User: The target is a MarR family winged helix-turn-helix transcriptional regulator from Geothrix, and the binder is a 91-residue minibinder.
Target sequence: MSLDLILQLHRATHRVGLFLAAWEPPLGVNQAEAHILAFLAQAGPSPIGAVHRAFAHKRSTLTGVLDRLEAKGWLAREAHPEDRRSTMLRLTPKGVKQATRVKEALAALGQALAEELSPHALAATSRCLEALEHAAERAGGGD
Starting binder: MTAEEIVEEQKKLKKEFRKRFEADDLSEDEINSYQKKQAKLFLELADKAEESGDEDTLKKALRVFQQFMVYFGGNNPAGAEVEATYERVLR

Computed backbone of the complex, before any changes:
């Protein structure tokens, strides 16, 4: 019942990863890199703390992803204009183009899903995913 | 415009924009102009979907919204209005 749903979600996430890996021309990113690029393209320059909160990655995992994106020339780290103790993350011009390619791939998958589901079913799916996130936080955080 | 005409106009604008975006052939003002035009098309389509309740029109609005978000969004009045309308009509 609910265990089957959790296992199904894991398989669906893996299938999304395979879809991105098969995209032509190749995106050259793993799923975590793709999501961070798409986030920054949408949100604009963001404090590193905001990115950490948005993706719930372990701090070491996030640092590794950001280092790889910076090494590829897609991301730059800068001092926060209002808080010198904080780091701002920004896409470079090459990073913006790469993030656009990632967003086009994700949009193609979203269009394919919308052919199978009504807008109301898509909204219900979104609510289910929100409920799962909340349930995971509650179950992991007891009194 | 009809819902079908709106979709065809959006496809035309997206095709023009994408070609120029890949060629680095757009000024900031030109990008903003494309964003405003595509936002207007989405808003008109969302209004039609709300008025009719028609599922095909809702699907068209969702498609146009998703395409808008590939290139635009975020921290400007046109993008903010698109996102708010999406939340009200399609969520």
């Amino acid at each position: 019942m609910s265990l089957d749903l959790i296992l199904q979600l894991h398989r669906a996430t893996h299938r999304v990863g395979l879809f991105l890996a098969a995209w032509e021309p190749p995106l050259g990113v793993n799923q975590a890199e793709a999501h961070i690029l798409a986030f920054l393209a949408q949100a604009g320059p963001s404090p590193i703390g905001a990115v950490h909160r948005a993706f719930a990655h372990k701090r070491s995992t996030l640092t590794g992803v950001l280092d790889r994106l910076e090494a590829k020339g897609w991301l730059a780290r800068e001092a926060h204009p209002e808080d010198r103790r904080s780091t701002m993350l920004r896409l470079t011009p090459k990073g913006v183009k790469q993030a656009t390619r990632v967003k086009e791939a994700l949009a193609a998958l979203g269009q394919a899903l919308a052919e199978e589901l009504s807008p109301h079913a898509l909204a219900a799916t979104s609510r289910c995913l929100e409920a799962l996130e909340h349930a995971a936080e509650r179950a992991g955080g007891g009194d | 415009m009809t819902a079908e005409e709106i979709v065809e106009e959006q496809k035309k604008l997206k095709k023009e924009f994408r070609k120029r975006f890949e060629a680095d052939d757009l000024s900031e003002d030109e990008i903003n102009s494309y964003q405003k035009k595509q936002a207007k098309l989405f808003l008109e389509l969302a209004d039609k979907a709300e008025e009719s309740g028609d599922e095909d029109t809702l699907k068209k609005a969702l498609r146009v919204f998703q395409q808008f978000m590939v290139y635009f969004g975020g921290n400007n009045p046109a993008g903010a209005e698109v996102e708010a309308t999406y939340e009200r009509v399609l969520r």

Expert: Everything said here about structure or binding is computed by a prediction model, and none of it has been tested in the laboratory.

User: The first variant is p.Asp24Glu/p.Leu58Met/p.Leu62Glu. In the parent, loop residue Asp24 forms a salt bridge with the target's Lys97. On helix 3, Leu58 rests against target Pro119, and Leu62 lightly touches target Ala114 and Leu122. Would these changes disrupt binding to the target?

Expert: Yes, binding is predicted to be badly disrupted, so the parent stays as it is. The model finds no placement it trusts, so no new contacts can be read. One plausible factor is Glu62, which puts a charge beside nonpolar Ala114 and Leu122, but the three changes cannot be separated.

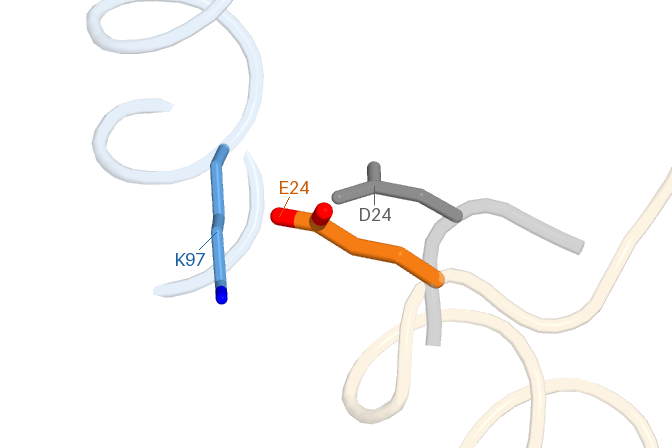
Close-up of p.Asp24Glu near target Lys97, with the old side chain in gray, the new one in orange and the target in blue. The close-ups each come from a single predicted structure, whose polar contacts are dashed; the discussion ignores those that don't recur across predictions.

User: Next is p.Arg18Gln/p.Asp24Ser/p.Gly73Ser. Arg18, on helix 1, packs against target Glu104 and forms a salt bridge with it. Asp24 pairs with target Lys97, and loop residue Gly73 grazes target Gln42. Explain what this does to the binding of the binder.

Expert: It is predicted to impair binding, and the parent is kept. Gln18 only grazes Glu104, Ser24 keeps a hydrogen bond to Lys97, and Ser73 lightly touches target Ala41 and Gln42. Arg91, at the binder's end, also loses its contacts with target Ser126 and Glu130. The likely reason is lost charge pairing, which the neutral side chains cannot replace.

User: Now p.Leu62Phe/p.Arg63Tyr/p.Pro77Gly/p.Ala80Glu. Leu62 lightly touches target Ala114 and Leu122, and its helix 3 neighbour Arg63 grazes target Gln111. Pro77, in a loop, and Ala80, on helix 4, have no steady target contact. True or false: this strengthens binding to the target.

Expert: True, binding is predicted to improve, and all four changes carry forward into a new parent. Phe62 now packs firmly on Ala114 and Leu122, and Tyr63 on Gln111. Positions 77 and 80 still touch nothing. The larger aromatic side chains probably cover more of the target's surface, though the variant does not isolate them.

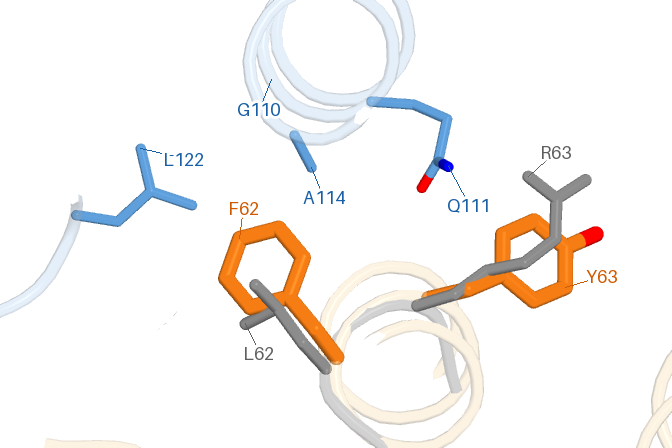
Close-up of p.Leu62Phe and p.Arg63Tyr near target Gly110, Gln111, Ala114 and Leu122.

User: On that parent, take p.Phe21Leu/p.Phe62Ala/p.Gln67Arg. Phe21, on helix 1, packs on target Val96, Lys97 and Thr100. Phe62 packs on target Ala114 and Leu122, and Gln67, on helix 3, grazes target Ala107. Should I expect this to boost binding?

Expert: No, expect a decline, according to the prediction; the parent is unchanged. Leu21 reaches the same three residues, but Ala62 and Arg67 have no steady contact. The binder also shifts, and Tyr63 loses Gln111. Alanine is probably too small to fill the space left by Phe62, though the other changes may contribute.

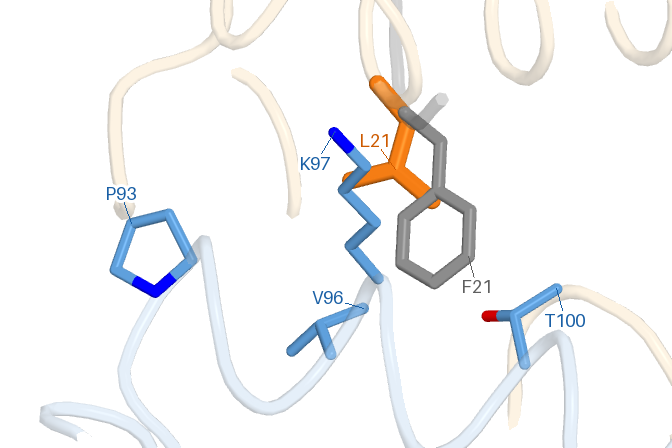
Close-up of p.Phe21Leu near target Pro93, Val96, Lys97 and Thr100, with the old binder laid onto the new pose.

User: Then p.Leu58Asn/p.Phe62Trp/p.Val89Leu. Leu58 packs on target Pro119 and Phe62 on target Ala114 and Leu122, while Val89, on helix 4, has no steady contact. Does this disrupt the binder's association with the target?

Expert: Yes, association is predicted to be weakened, and the parent remains. Trp62 spreads over target Gly110, Gln111, Ala114, Pro119 and Leu122, more than Phe62 reached, while Asn58 only brushes Pro119 and Leu89 grazes target His120. Polar asparagine is probably a poorer partner for proline than leucine is. More contact at position 62 does not rescue the variant.

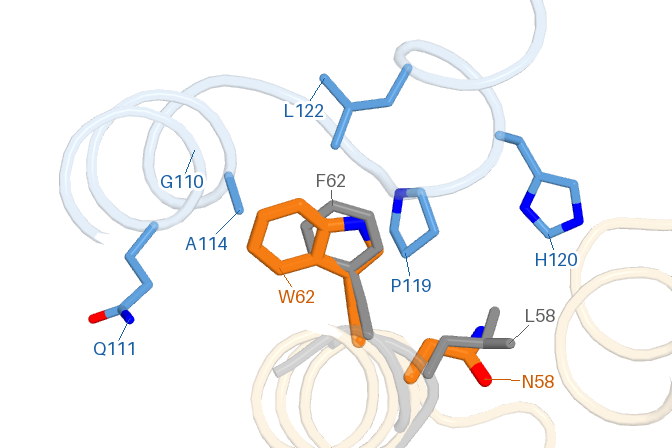
Close-up of p.Phe62Trp and p.Leu58Asn near target Gly110, Gln111, Ala114, Pro119, His120 and Leu122.

User: Consider p.Tyr63Trp/p.Gln67Val, both on helix 3. Tyr63 packs on target Gln111, and Gln67 grazes target Ala107. Would this disrupt binding to the target?

Expert: Yes, binding is predicted to weaken, so neither change is kept. Trp63 still packs on Gln111 and adds a hydrogen bond to it, while Val67 grazes Gln111 instead of Ala107. Arg91 loses a salt bridge with target Glu130. That lost charge pair may matter, but the local contacts alone do not explain the decline.

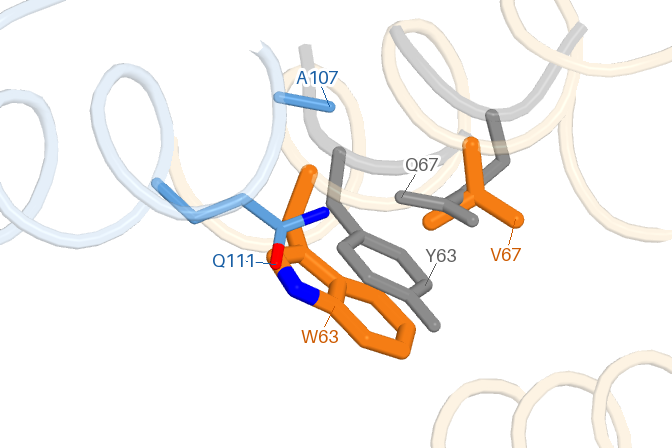
Close-up of p.Tyr63Trp and p.Gln67Val near target Ala107 and Gln111.

User: Next, p.Arg18Lys/p.Glu22Asp/p.Gln35Leu. Arg18 forms a salt bridge with target Glu104. Glu22, also on helix 1, uses its backbone to hydrogen-bond target Lys97, and Gln35, on helix 2, has no steady contact. Explain what this does to the binding of the binder.

Expert: It is predicted to enhance binding, and the three changes join the parent. Lys18 keeps the salt bridge, Asp22 keeps the backbone hydrogen bond, and Leu35 still touches nothing. Phe72 gains a backbone hydrogen bond to target Lys103. Lysine preserves the positive charge facing Glu104, but contacts this similar leave the improvement largely unexplained.

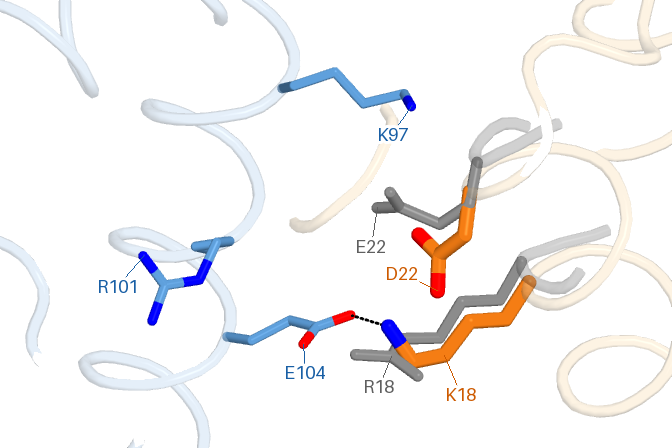
Close-up of p.Glu22Asp and p.Arg18Lys near target Lys97, Arg101 and Glu104.

User: With those in place, try p.Glu55Asn/p.Phe62Tyr/p.Leu90Pro. Glu55, on helix 3, grazes target Ser118. Phe62 packs on target Ala114, Pro119 and Leu122, and Leu90, on helix 4, packs on target Pro119. True or false: this strengthens binding to the target.

Expert: False; binding is predicted to get much weaker, and the parent stands. The model cannot settle on a placement, so the new contacts are unknown. Proline fits poorly within a helix, which makes p.Leu90Pro a reasonable suspect, but nothing here isolates it.

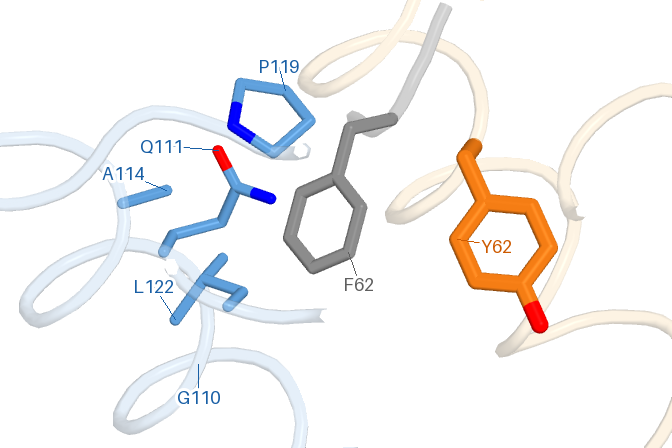
Close-up of p.Phe62Tyr near target Gly110, Gln111, Ala114, Pro119 and Leu122, with the variant laid onto the parent's pose.

User: Now p.Ala39Lys/p.Glu83Gln. Ala39 is on helix 2 and Glu83 on helix 4, and neither has a steady target contact in the parent. Should I expect this to boost binding?

Expert: Yes, a boost is predicted, and both changes carry forward. Lys39 and Gln83 still do not touch the target. Elsewhere, Lys18 and Tyr71 now pack on target Glu104 and Gln66 on target Ala107, while Phe72 loses its hydrogen bond to Lys103 and Arg91 its contact with target Ala123. These mixed shifts do not clearly explain the gain.

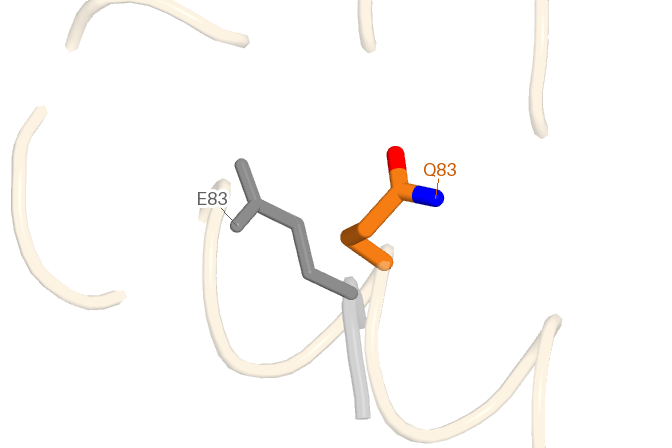
Close-up of p.Glu83Gln, with no target residue near enough to be drawn.

User: Against this newer parent comes p.Phe21Tyr/p.Leu58Glu/p.Leu90Arg. Phe21 packs on target Lys97 and Thr100, and Leu58 on target Pro119. Leu90 packs on target Pro119 and His120 and makes a backbone hydrogen bond to His120. Does this disrupt the binder's association with the target?

Expert: Yes, association is predicted to be severely disrupted, and the parent is retained. Tyr21 keeps its packing and adds hydrogen bonds to Lys97, through its backbone, and to Thr100. Glu58 still packs on Pro119, but Arg90 loses all steady contact and Phe62 leaves Leu122. Swapping two nonpolar side chains for charged ones near Pro119 is the likeliest problem, though their shares are unknown.

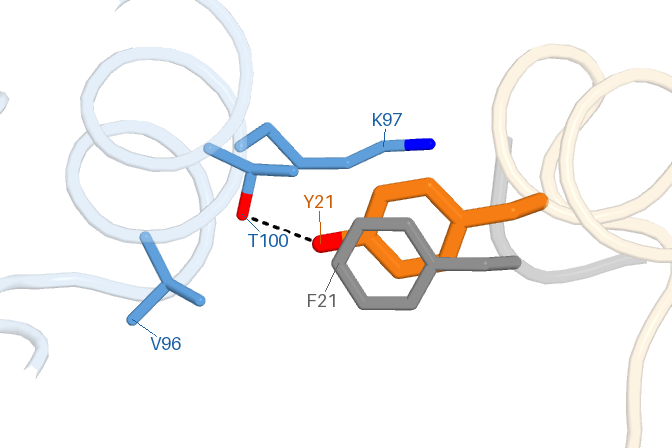
Close-up of p.Phe21Tyr near target Val96, Lys97 and Thr100.

User: Next is p.Asp24Glu/p.Glu55Lys/p.Phe62Ile/p.Val70Ala. Asp24 pairs with target Lys97, Glu55 grazes target Ser118, and Phe62 packs on target Ala114 and Leu122. Val70, on helix 3, packs on target Lys103 and Glu104 and makes a backbone hydrogen bond to Lys103. Would this disrupt binding to the target?

Expert: Yes, binding is predicted to be heavily disrupted, and none of the four is adopted. There is again no dependable placement to examine. Ile62 and Ala70 are both smaller than the residues they replace, so lost packing is a fair guess, but no single change can be blamed.

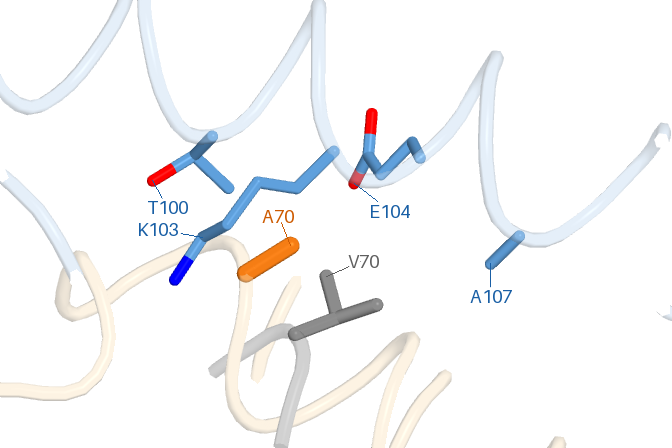
Close-up of p.Val70Ala near target Thr100, Lys103, Glu104 and Ala107, with the variant laid onto the parent's pose.

User: What about p.Lys19Arg/p.Glu28Gln/p.Glu87Asp? These sit on helices 1, 2 and 4, and none has a steady target contact. Explain what this does to the binding of the binder.

Expert: It is predicted to leave binding essentially unchanged, so the parent is not replaced. The new residues also touch nothing, and the one gain is Phe62 packing on target Gln111. Mild changes away from the interface would be expected to matter little.

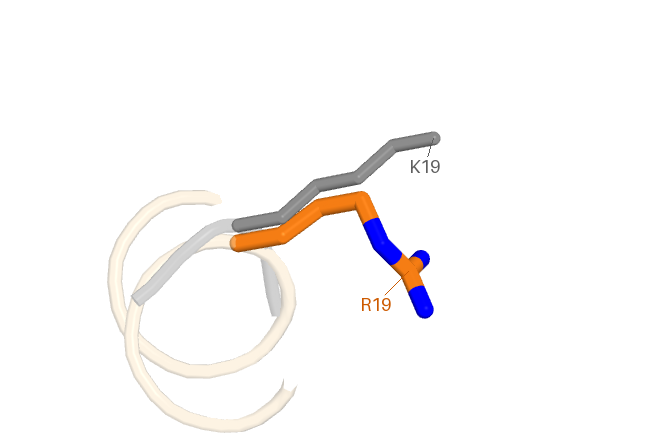
Close-up of p.Lys19Arg, with no target residue near enough to be drawn.

User: Then p.Lys18Ala/p.Gln67Asn/p.Tyr71Asp/p.Gly73Tyr. Lys18 packs on target Glu104 and forms a salt bridge with it. Gln67 grazes target Ala107. Tyr71, on helix 3, packs on target Thr100 and Glu104 and hydrogen-bonds Glu104, and Gly73 makes a backbone hydrogen bond to target Gln42. True or false: this strengthens binding to the target.

Expert: False; binding is predicted to become far weaker, and the parent persists. Ala18 and Asn67 have no steady contact, and Asp71 only grazes Thr100. Tyr73 does pack on target Ala41 and Val96. The likely trouble is at Glu104, which loses a positive partner and gains a negative neighbour in Asp71.

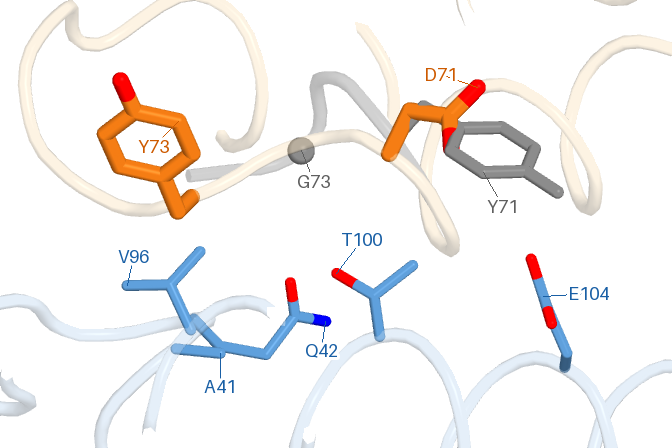
Close-up of p.Tyr71Asp and p.Gly73Tyr near target Ala41, Gln42, Val96, Thr100 and Glu104.

User: Take p.Phe21Leu/p.Glu55Lys/p.Gln66Glu/p.Tyr71Phe. Phe21 packs on target Lys97 and Thr100, Glu55 grazes target Ser118, and Gln66, on helix 3, packs on target Ala107. Tyr71 packs on target Thr100 and Glu104 and hydrogen-bonds Glu104. Should I expect this to boost binding?

Expert: No, expect a steep decline, by the prediction; the parent is untouched. The model gives no reliable placement. Phenylalanine lacks the hydroxyl group that tyrosine can use in hydrogen bonding, a possible cost at Glu104, but three other changes came with it.

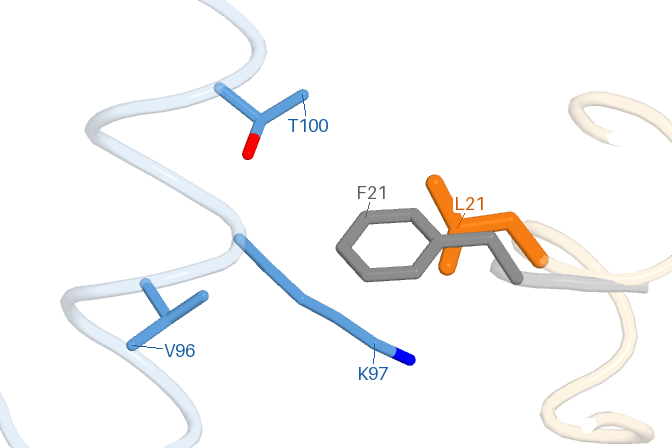
Close-up of p.Phe21Leu near target Val96, Lys97 and Thr100, with the variant laid onto the parent's pose.

User: Next, p.Leu58Met/p.Lys59Glu/p.Val70Ile/p.Tyr71Val, all on helix 3. Leu58 and Lys59 pack on target Pro119. Val70 packs on target Lys103 and Glu104, with a backbone hydrogen bond to Lys103, and Tyr71 packs on Thr100 and Glu104 and hydrogen-bonds Glu104. Does this disrupt the binder's association with the target?

Expert: Yes, association is predicted to be strongly disrupted, and the parent holds. No trustworthy placement emerges. Valine is smaller than tyrosine and cannot hydrogen-bond Glu104 through its side chain, which may contribute, but the effects of the four changes are entangled.

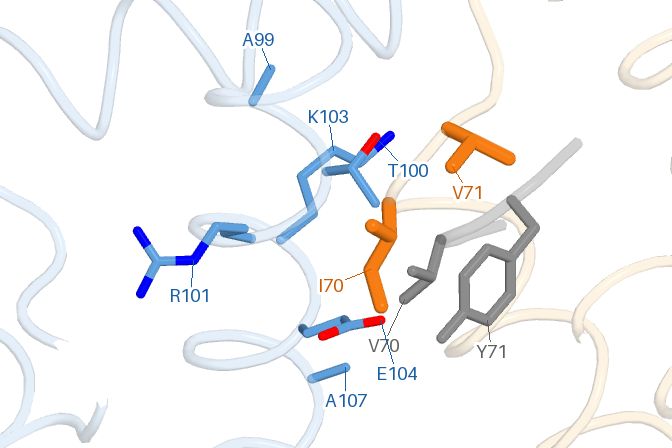
Close-up of p.Val70Ile and p.Tyr71Val near target Ala99, Thr100, Arg101, Lys103, Glu104 and Ala107.

User: Now a smaller set, p.Phe21Tyr/p.Phe62Met. Phe21 packs on target Lys97 and Thr100, and Phe62 on target Ala114 and Leu122. Would this disrupt binding to the target?

Expert: Yes, binding is predicted to weaken, so both changes are dropped. Tyr21 keeps its packing and gains hydrogen bonds to Thr100 and, through its backbone, Lys97. Met62 touches Pro119 instead of Ala114 and Leu122, and Lys18, Asp22 and Gln66 each lose a contact. Losing the aromatic ring at position 62 is the likelier cost, but this is not isolated.

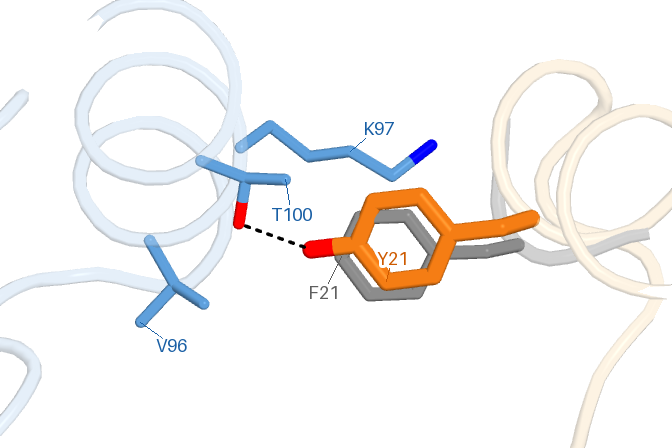
Close-up of p.Phe21Tyr near target Val96, Lys97 and Thr100.

User: Consider p.Lys18Met/p.Asp24Asn/p.Tyr71Phe. Lys18 forms a salt bridge with target Glu104, Asp24 forms one with target Lys97, and Tyr71 packs on Thr100 and Glu104 and hydrogen-bonds Glu104. Explain what this does to the binding of the binder.

Expert: It is predicted to impair binding greatly, and the parent survives intact. Met18 only grazes Glu104, Asn24 keeps a hydrogen bond to Lys97, and Phe71 packs on Thr100 alone. Lys14 forms a new salt bridge with Glu104, evidently without compensating. The simplest inference is that too much charge and polar pairing is lost at once.

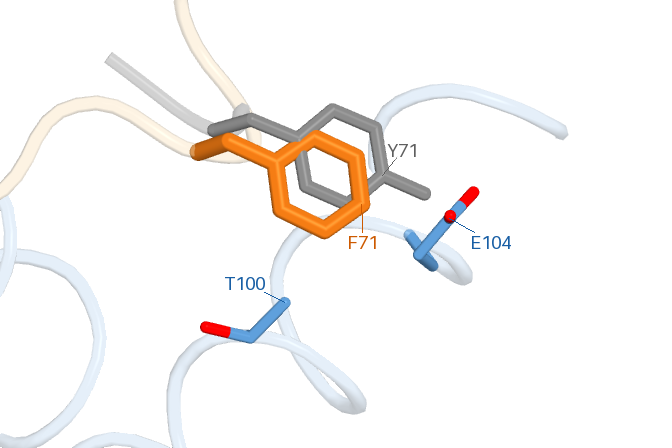
Close-up of p.Tyr71Phe near target Thr100 and Glu104.

User: Then p.Lys18Arg/p.Lys59Arg/p.Leu90Phe. Lys18 packs on target Glu104 and pairs with it, and Lys59 packs on target Pro119. Leu90 packs on target Pro119 and His120, with a backbone hydrogen bond to His120. True or false: this strengthens binding to the target.

Expert: False; binding is predicted to get weaker, and the parent continues. Arg18 keeps both contacts with Glu104. Arg59 still packs on Pro119 and its side chain hydrogen-bonds the backbone of target Ala114 and Leu117. Phe90 keeps Pro119 but loses His120. That loss may count, yet the added hydrogen bonds make the overall result hard to explain.

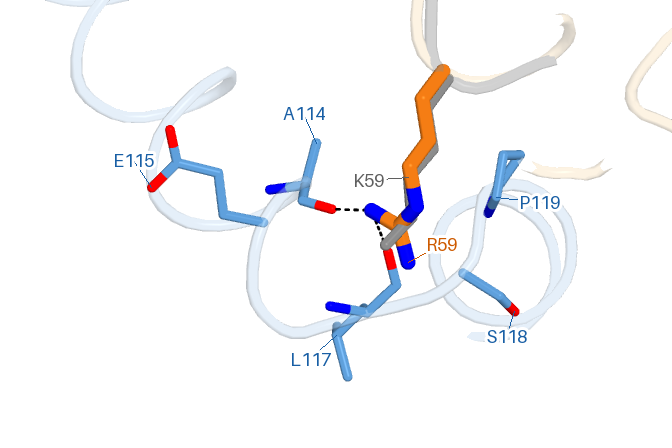
Close-up of p.Lys59Arg near target Ala114, Glu115, Leu117, Ser118 and Pro119.

User: And p.Tyr63Phe/p.Tyr71Ala/p.Leu90Tyr? Tyr63 packs on target Gln111. Tyr71 packs on Thr100 and Glu104 and hydrogen-bonds Glu104, while Leu90 packs on Pro119 and His120 and hydrogen-bonds His120 through its backbone. Should I expect this to boost binding?

Expert: No, expect a sharp decline, as predicted; the parent is unaltered. Phe63 still packs on Gln111, but Ala71 has no steady contact, Tyr90 keeps only Pro119, and Lys18 loses Glu104 to Lys14. Alanine's small side chain probably leaves a gap where Tyr71 packed, though the other changes may add to the loss.

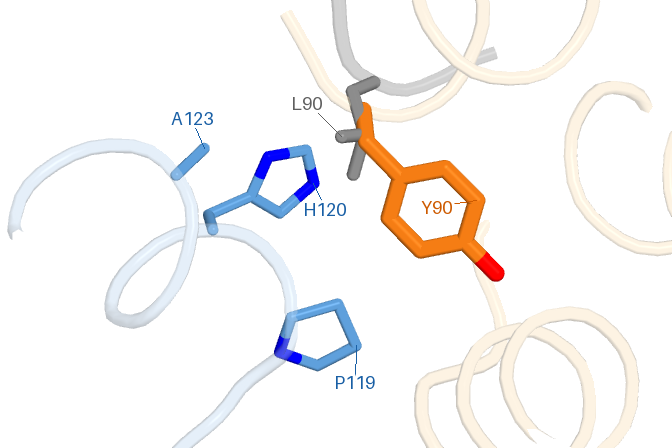
Close-up of p.Leu90Tyr near target Pro119, His120 and Ala123.

User: Which design is best overall, and what does this target want from a binder?

Expert: The best is the parent that gained p.Ala39Lys/p.Glu83Gln, on top of the two earlier sets of changes. It is predicted to bind far better than the starting design.
Best design: MTAEEIVEEQKKLKKEFKKRFDADDLSEDEINSYLKKQKKLFLELADKAEESGDEDTLKKAFYVFQQFMVYFGGNNGAGEEVQATYERVLR

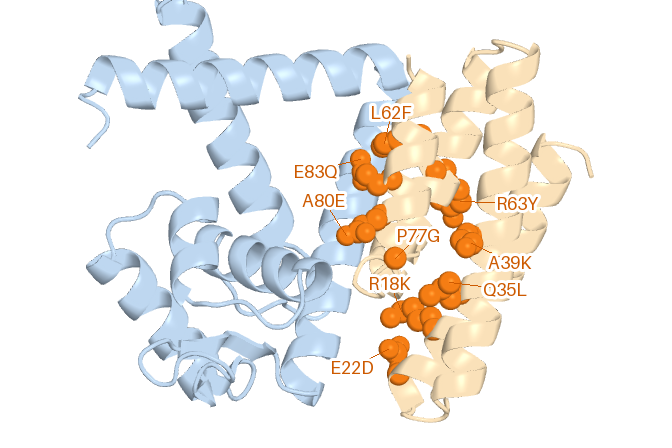
The whole final complex, with the target in pale blue, the binder in pale orange and the side chains that differ from the start as orange spheres.

Expert: The predictions favor three kinds of contact. First, charge and polarity: a positive residue at 18 facing target Glu104, Asp24 facing Lys97, and Tyr71 beside Thr100 and Glu104. Every variant that neutralizes 18 or alters 24 or 71 is predicted to be worse, always alongside other changes.

Second, nonpolar cover: Phe62 over Ala114 and Leu122, with Leu58 and Leu90 around Pro119. Alternatives at 62 fare worse whether smaller, larger or more polar, so size alone is no guide. Charged residues at 58 or 90, or proline at 90, are best avoided. Phe21 over Lys97 and Thr100, Tyr63 on Gln111 and Val70 by Lys103 and Glu104 also look worth keeping, with less certainty, since none was changed alone.

Third, backbone hydrogen bonds from 22, 69, 70, 73 and 90, which call for keeping the binder's shape. Away from the interface, mild changes may be neutral or even helpful, for reasons the contacts do not show. Above all, added contacts are not proof of improvement: several variants gain them and are still predicted to bind less well.